# Redesigning a nanobody against gamma-glutamylcyclotransferase

The target is gamma-glutamylcyclotransferase from Allomuricauda.

Target sequence: MPTVYVPMPKNCFPISLWPSGQNSKSSVNKFPNPLAYLFTYGTLQDLQVQQYVFGRILDGQPDFLLGFKKMENAVYGRYSLVIQTGKIEDKVEGKVYEVSEIDLKKADIYETSAYSRKIFPLESGLKAWVYVENSK

Starting nanobody, numbered sequentially along its chain: QVKLQESGGGLVQPGGSLRLSCASSVPNFSNYFFGWYRQAPGKQRELVAGIYNDGRTMYADSVKGRFTISRDDAKNTVFLQMNSLTTEDTAVYYCNAFDELDPSSPTYWGQGTQVTVSS

Predicted starting complex, target first:
Amino acid sequence: MPTVYVPMPKNCFPISLWPSGQNSKSSVNKFPNPLAYLFTYGTLQDLQVQQYVFGRILDGQPDFLLGFKKMENAVYGRYSLVIQTGKIEDKVEGKVYEVSEIDLKKADIYETSAYSRKIFPLESGLKAWVYVENSK
Amino acid sequence: QVKLQESGGGLVQPGGSLRLSCASSVPNFSNYFFGWYRQAPGKQRELVAGIYNDGRTMYADSVKGRFTISRDDAKNTVFLQMNSLTTEDTAVYYCNAFDELDPSSPTYWGQGTQVTVSS
Repeated sequence: MPTVYVPMPKNCFPISLWPSGQNSKSSVNKFPNPLAYLFTYGTLQDLQVQQYVFGRILDGQPDFLLGFKKMENAVYGRYSLVIQTGKIEDKVEGKVYEVSEIDLKKADIYETSAYSRKIFPLESGLKAWVYVENSK
Repeated sequence: QVKLQESGGGLVQPGGSLRLSCASSVPNFSNYFFGWYRQAPGKQRELVAGIYNDGRTMYADSVKGRFTISRDDAKNTVFLQMNSLTTEDTAVYYCNAFDELDPSSPTYWGQGTQVTVSS
């Protein structure tokens, strides 16, 4: 099944009331506890989705997931699919966010039980959680 | 104290072979990603081969078909078999590791082993 579609809840307000063009020049969040990185190439980049899932807008940095290729609109003409290719030059554009353990639990619910997360290397040198389809 | 220790580097003629080893004392070795990076003089360090905890591998195009990464979980050791070497493979080779399931554990680096391919 496609990895990234989740419907918005009926009580979600239109995104037009939210700031557009959120910039992320400050790469540090003020969390004193150990933080993790979460990389996503899908709907978790959408500000409306972030507000729904995390209760706030996250400060993301552009990055690339190494060793994967993105297949846009591969399933039912709608969902992107990533495949692990084993070629370091194959990479998927997305964003990396600093997240807490609580944030990760919320993201786990959003991504459903069909997916699990593993840590993968990013082009920037960071390592980050990435949600991958658990059927393989 | 966790250590990654590379060995097996040396001087070799073009067309020759070397086998690098990375002996590791990381806790829970089977959870770890291991990578081989190299850095030639005046160049940035680059990942050339990686092996995941489930045995899947990835390679840079420049080494695919010539280099093979492997792991021996019983011996806590990762290998890089390097065949058909050229002078462009001359570099310091570093072993790298991180726990795929625990983001709080650090990324580890070895001290490096020199590979020199010269005619």

All structures, and all verdicts on whether a change helps or harms binding, come from computation rather than measurement.

## Round 1

Q: What does T57I/M58L/P103S, spanning CDR2 and CDR3, do to the starting nanobody?

A: Predicted affinity rises sharply, and this variant becomes the parent sequence. Pro103 lay against the target's Ala36, Ile119 and Trp129; serine touches only Trp129 but adds a hydrogen bond to it. Leu58 covers the target's Gly86 and Ile88 as methionine did, and position 57 still just grazes Gly86. The new bond is a plausible contributor, though the three replacements share the credit.

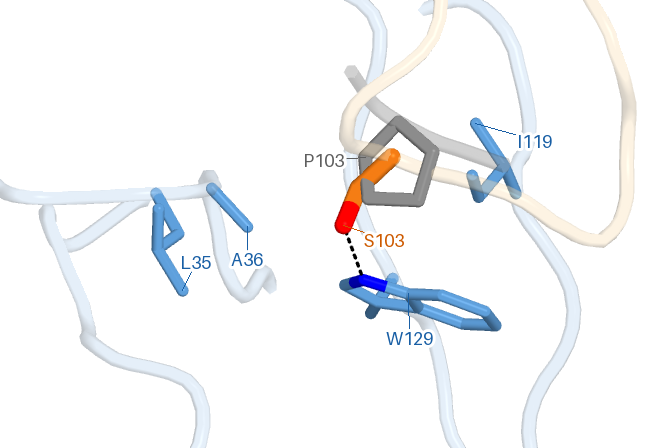
P103S beside the target's Ala36, Ile119 and Trp129, with the old side chain gray, the new one orange and target residues blue. These views use one predicted model apiece and draw its polar contacts as dashes; a bond that most other predictions lack is treated as absent in the text.

## Round 2

Q: How does the parent sequence respond to L58K/F98P/T107E?

A: The modelled interface deteriorates severely, and no reliable binding arrangement emerges. In the parent sequence, Phe98 of CDR3 rests on the target's Ile119, Phe120, Pro121 and Lys127. Proline would shrink that nonpolar cover and constrain the backbone, while Lys58 would bring a charge near the target's Ile88. Either could outweigh any attraction between Glu107 and the target's Lys127.

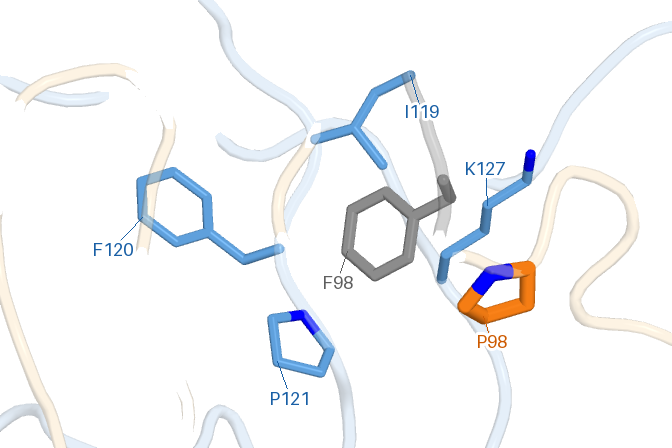
F98P, overlaid on the parent's pose, near target Ile119, Phe120, Pro121 and Lys127.

## Round 3

Q: What follows from F98S/S105I, both in CDR3?

A: The pair is expected to reduce affinity greatly. Of the four target residues that Phe98 touched, serine reaches only Lys127. Ser105 made a backbone hydrogen bond with that same lysine, whereas Ile105 holds no lasting contact. Both losses probably loosen the loop's grip.

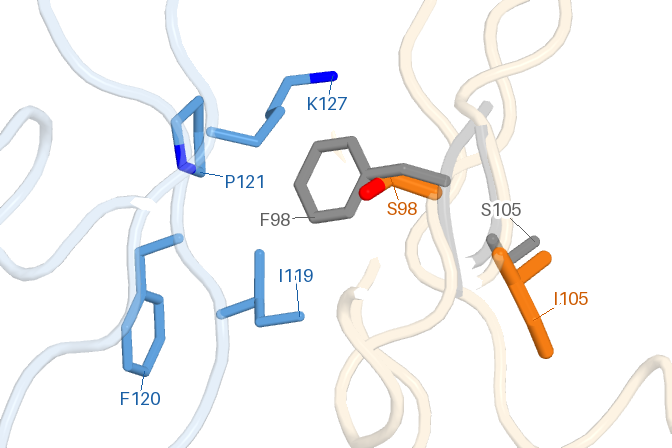
F98S/S105I with target Ile119, Phe120, Pro121 and Lys127.

## Round 4

Q: What happens with R56T in CDR2 and S103M in CDR3?

A: Predicted affinity falls steeply. Arg56 hydrogen-bonded to the target's Gln84, which the shorter threonine hardly reaches. Met103 spreads over the target's Ala36, Ile119, Lys127, Ala128 and Trp129 but gives up serine's hydrogen bond. The binder's Glu100 also loses its backbone bond to target Ile119, so the extra packing seems a poor trade.

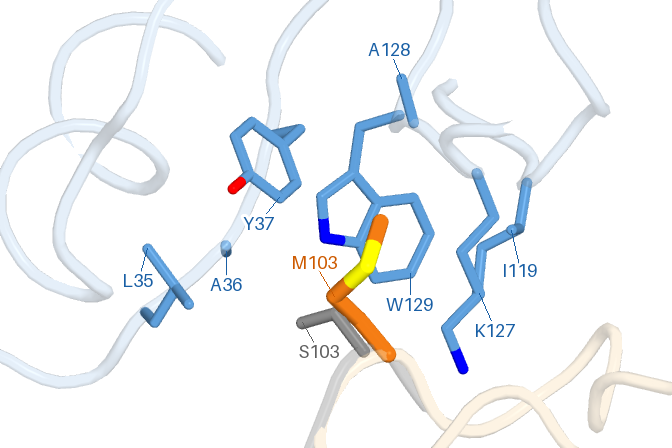
S103M among target Ala36, Ile119, Lys127, Ala128 and Trp129.

## Round 5

Q: How does CDR3 take F98D/S103W/S105Q?

A: The combination is predicted to be highly damaging and leaves the placement uncertain. Aspartate would put a charge on the nonpolar patch that Phe98 covered, and tryptophan would need far more room than Ser103 beside the target's Trp129. Whether Gln105 could keep the bond to target Lys127 is unknown.

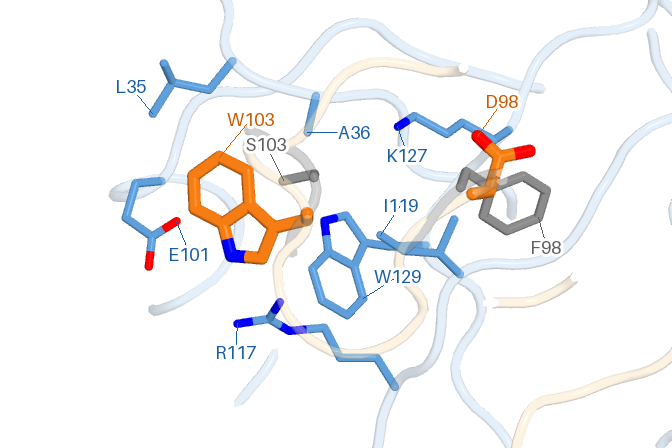
S103W and F98D, overlaid on the parent's pose, near target Ile119, Lys127 and Trp129.

## Round 6

Q: What is the effect of F98G/T107K in CDR3?

A: It is predicted to be strongly deleterious, with no dependable model of the complex. Glycine leaves no side chain to cover the target's Ile119 and Pro121. Thr107 only brushed the target's Lys127, and a lysine in its place might be repelled.

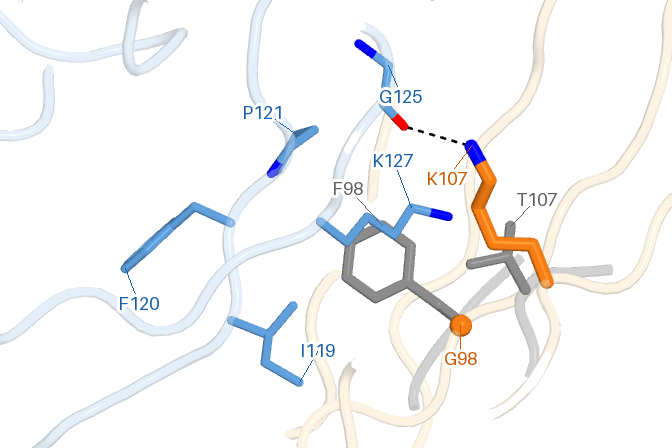
F98G/T107K near target Ile119, Phe120, Pro121 and Lys127.

## Round 7

Q: Where does R56F/L58M/S103A, touching CDR2 and CDR3, leave the design?

A: The set is predicted to be roughly neutral, and the parent sequence stays. Phe56 exchanges arginine's hydrogen bond for packing along the target's Gln84, Thr85 and Gly86. Met58 keeps leucine's partners. Ala103 touches the target's Ala36 and Trp129 but has no hydroxyl for hydrogen bonding. Gains and losses may cancel.

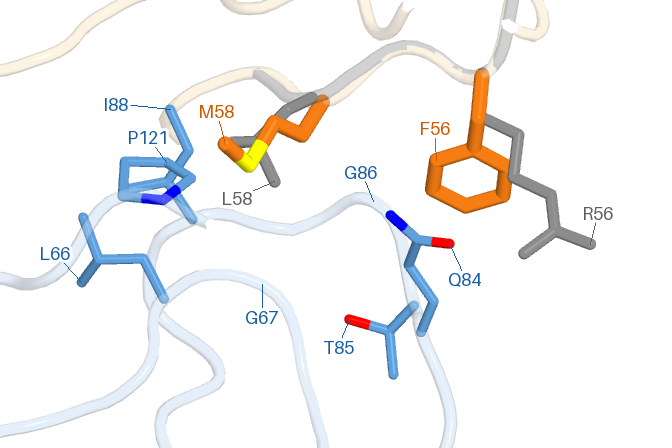
L58M and R56F near target Gln84, Thr85, Gly86 and Ile88, with the parent overlaid on the new pose.

## Round 8

Q: What do three aromatic replacements in CDR3, F98W/S103Y/S105Y, bring?

A: Predicted affinity falls. Trp98 keeps phenylalanine's partners and hydrogen-bonds to the backbone of target Ile119. Tyr103 packs more widely than serine and bonds to the backbone of target Lys127 instead of to Trp129, while Tyr105 retains its backbone bond. However, the nanobody shifts: its Ser104 meets target Lys30, and its Phe33 leaves target Pro121. The added bulk may be displacing it.

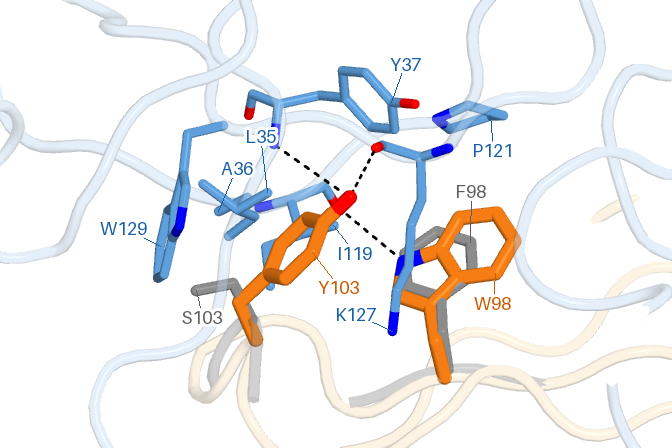
S103Y and F98W near target Ile119, Pro121, Lys127 and Trp129, with the parent overlaid on the new pose.

## Round 9

Q: How does L58M/S103A fare with Arg56 left in place?

A: This pair is expected to reduce affinity. Met58 still lies on the target's Gly86 and Ile88, while Ala103 touches Trp129 without bonding to it, the likelier cost. Round 7 differs only by R56F and holds level, which suggests that phenylalanine at 56 compensates in that setting.

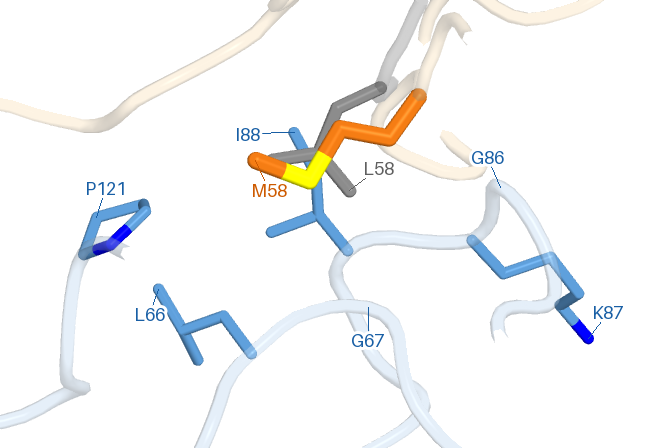
L58M beside target Gly86, Lys87 and Ile88.

## Round 10

Q: What comes of Y52K in CDR2 together with D99G/D102R in CDR3?

A: Predicted affinity drops a long way, and the nanobody finds no convincing position. Tyr52 lay on the target's Phe120 and Pro121, a surface less suited to lysine. Asp99 and Asp102 scarcely touched the target, but they may shape the loop. All three replacements also add net positive charge, possibly unwelcome near the target's Lys118.

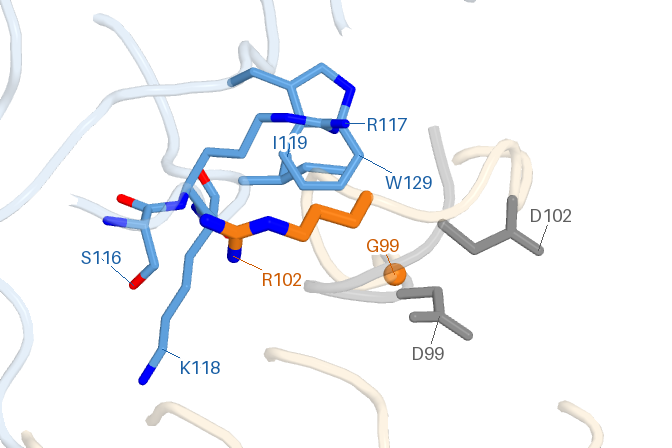
D102R and D99G, overlaid on the parent's pose, near target Arg117, Lys118, Ile119 and Trp129.

## Round 11

Q: What does CDR3 make of F98R/D102F?

A: The modelled interface deteriorates badly, leaving no trustworthy contacts to inspect. Arg98 would carry a positive charge onto the nonpolar patch beside the target's Lys127. Phe102 would add a ring where aspartate only skimmed target Ile119 and Trp129, and it does not rescue the variant.

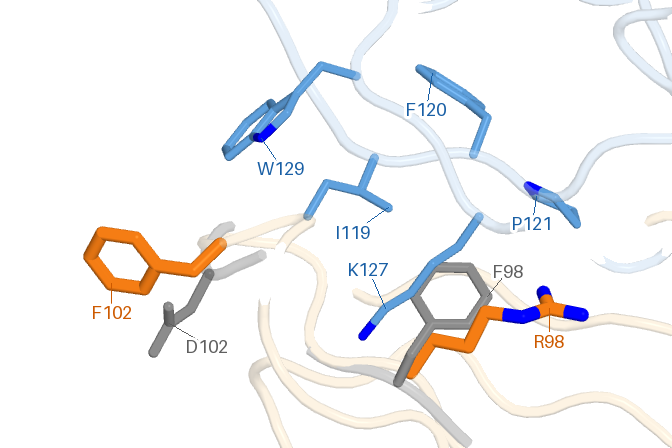
F98R/D102F, overlaid on the parent's pose, near target Ile119, Pro121, Lys127 and Trp129.

## Round 12

Q: What results from L58Y/Y59R in CDR2 plus F98L in CDR3?

A: The trio is predicted to be very damaging, with the binding geometry unresolved. Leu58 packed against the target's Gly86 and Ile88, and Tyr59 formed backbone-to-backbone hydrogen bonds with them. A ring at 58 and a charge at 59 might disturb this pairing. Leu98 remains nonpolar, and its part cannot be separated from theirs.

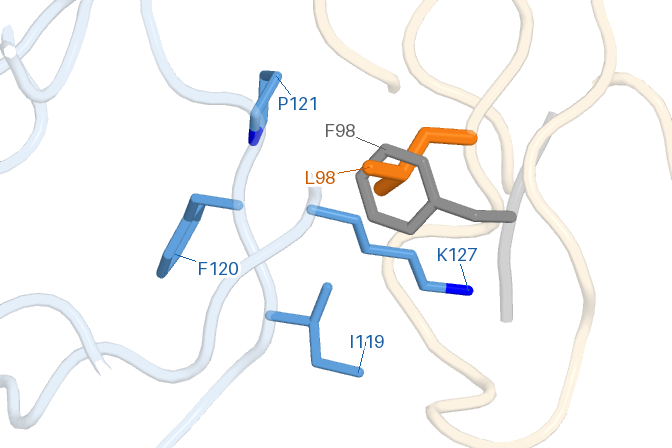
F98L near target Ile119, Phe120, Pro121 and Lys127.

## Round 13

Q: How do two beta-branched replacements in CDR3, F98I/S105T, perform?

A: They are predicted to be beneficial, and the variant becomes the parent sequence. Ile98 gives up the target's Phe120 but still covers Ile119, Pro121 and Lys127. Thr105 preserves the backbone bond to Lys127. An aromatic ring is therefore not required at 98. The contacts do not explain the gain, although branching might steady the loop.

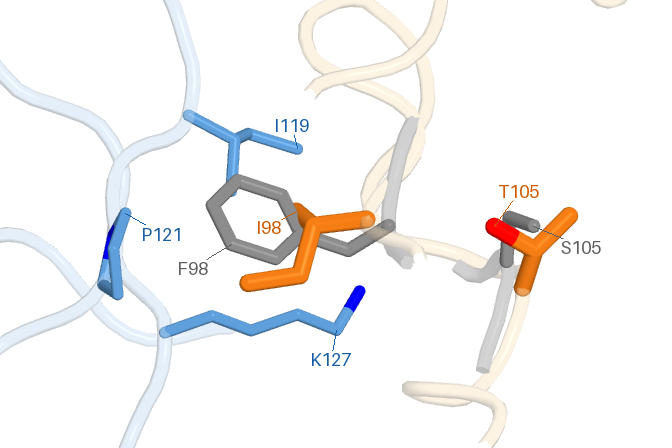
F98I/S105T near target Ile119, Pro121 and Lys127, with the previous parent overlaid on the new pose.

## Round 14

Q: What does E100V/S103F in CDR3 do to this parent sequence?

A: It is expected to reduce affinity substantially. Glu100 formed a salt bridge with the target's Lys118 and a backbone bond with Ile119; valine keeps neither. Phe103 packs broadly and makes a backbone bond with target Lys127, but loses the bond to Trp129. As the nanobody shifts, its Tyr52 gains target Pro121, its Asn53 loses a hydrogen bond to Lys118, and its Ile98 leaves Ile119. The lost polar anchors probably outweigh the new packing.

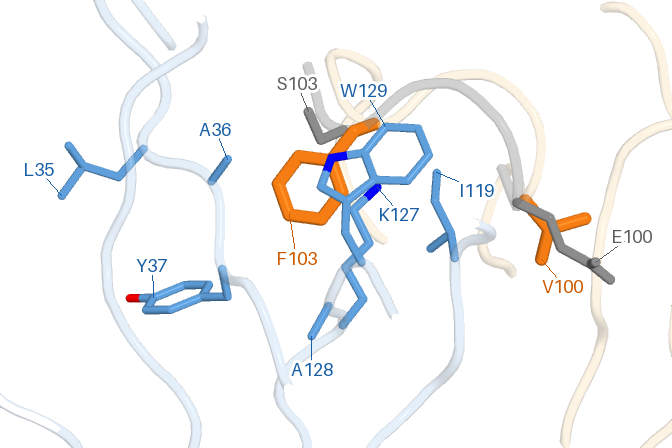
S103F and E100V near target Ala36, Ile119, Lys127 and Trp129.

## Round 15

Q: What about L58V in CDR2 with S103N/T107D in CDR3?

A: Predicted affinity falls markedly. Val58 keeps the target's Gly86 and Ile88 and adds Lys87. Asp107 moves against target Lys127, though without a salt bridge. Asn103 touches target Ala36 and Trp129 yet, despite being polar, does not reproduce serine's hydrogen bond. That is the clearest loss, but it may not account for the whole decline.

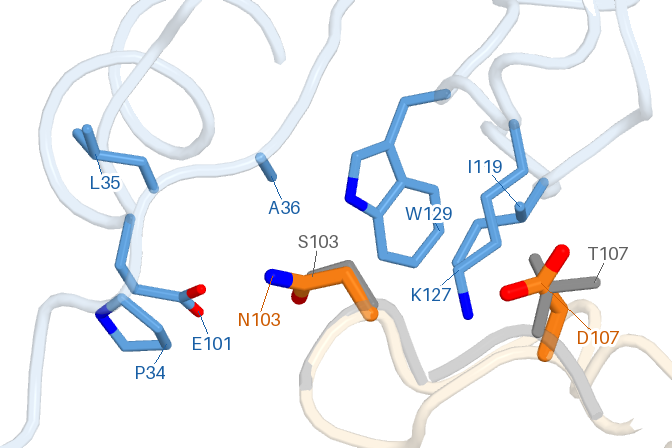
S103N and T107D near target Ala36, Lys127 and Trp129.

## Round 16

Q: What changes with I57Q in CDR2 and T107I in CDR3?

A: The modelled interface improves, and both replacements are kept. Gln57, like isoleucine, is only marginally in touch with the target's Gly86. Ile107 settles against target Lys127, which threonine only brushed, perhaps favoring the nonpolar stem of the lysine. The nanobody shifts, and its Ser103 gains a backbone bond with Lys127. The contacts point toward position 107, though neither replacement is tested alone.

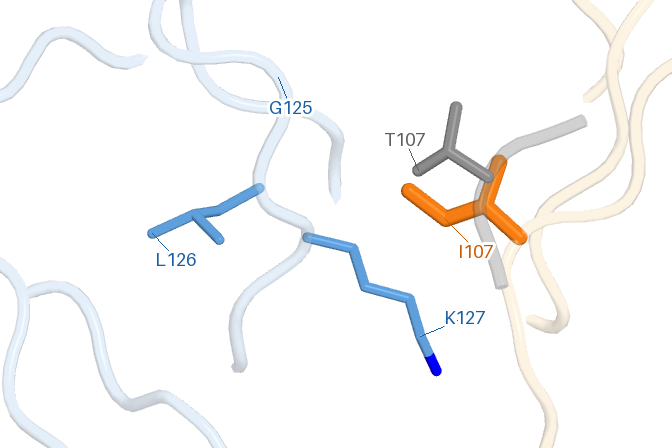
T107I beside target Gly125, Leu126 and Lys127.

## What the target asks of a binder

The best design comes from round 16 and carries T57Q/M58L/F98I/P103S/S105T/T107I relative to the start. Its predicted affinity is much higher, and its interface is modelled with confidence.

Final sequence: QVKLQESGGGLVQPGGSLRLSCASSVPNFSNYFFGWYRQAPGKQRELVAGIYNDGRQLYADSVKGRFTISRDDAKNTVFLQMNSLTTEDTAVYYCNAIDELDSSTPIYWGQGTQVTVSS

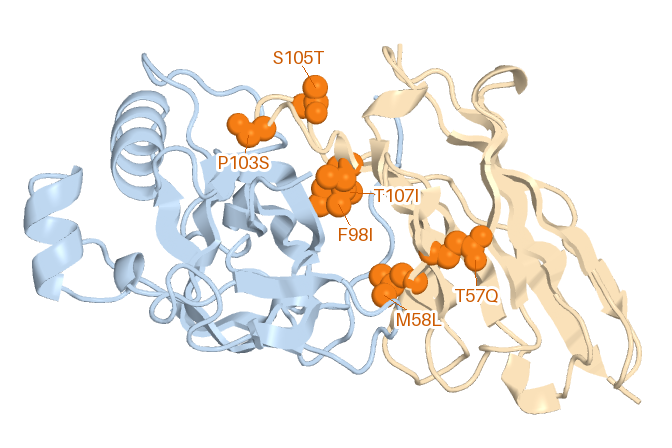
The whole final complex, with the target pale blue, the binder pale orange and side chains that differ from the start as orange spheres.

The predictions favor a CDR3 that combines compact nonpolar packing with hydrogen bonds along the target's strands. Ile98 covers target Ile119, Pro121 and Lys127, and Ile107 adds packing on Lys127. Glu100 pairs with target Lys118 and the Ile119 backbone. Small hydroxyl residues suit 103 and 105: Ser103 bonds to target Trp129, and both make backbone bonds with Lys127.

In CDR2, the models favor leucine at 58 and the backbone pairing of Tyr59 with target Gly86 and Ile88. Tyr52 rests on target Gln84 and Phe120, and Asn53 bonds to Lys118. Position 56 appears to need a side chain that reaches target Gln84, such as arginine or phenylalanine, while 57 makes little contact. Outside these loops, the binder's Phe33, Arg45, Leu47 and Asp61 touch target Pro121, Val6, Ile88 and Glu89, respectively.

The predictions disfavor charged or very small residues at 98, bulky ones at 103 and the loss of Glu100. Because every round combines replacements, these preferences are inferences, but several variants show that touching more of the target need not raise predicted affinity.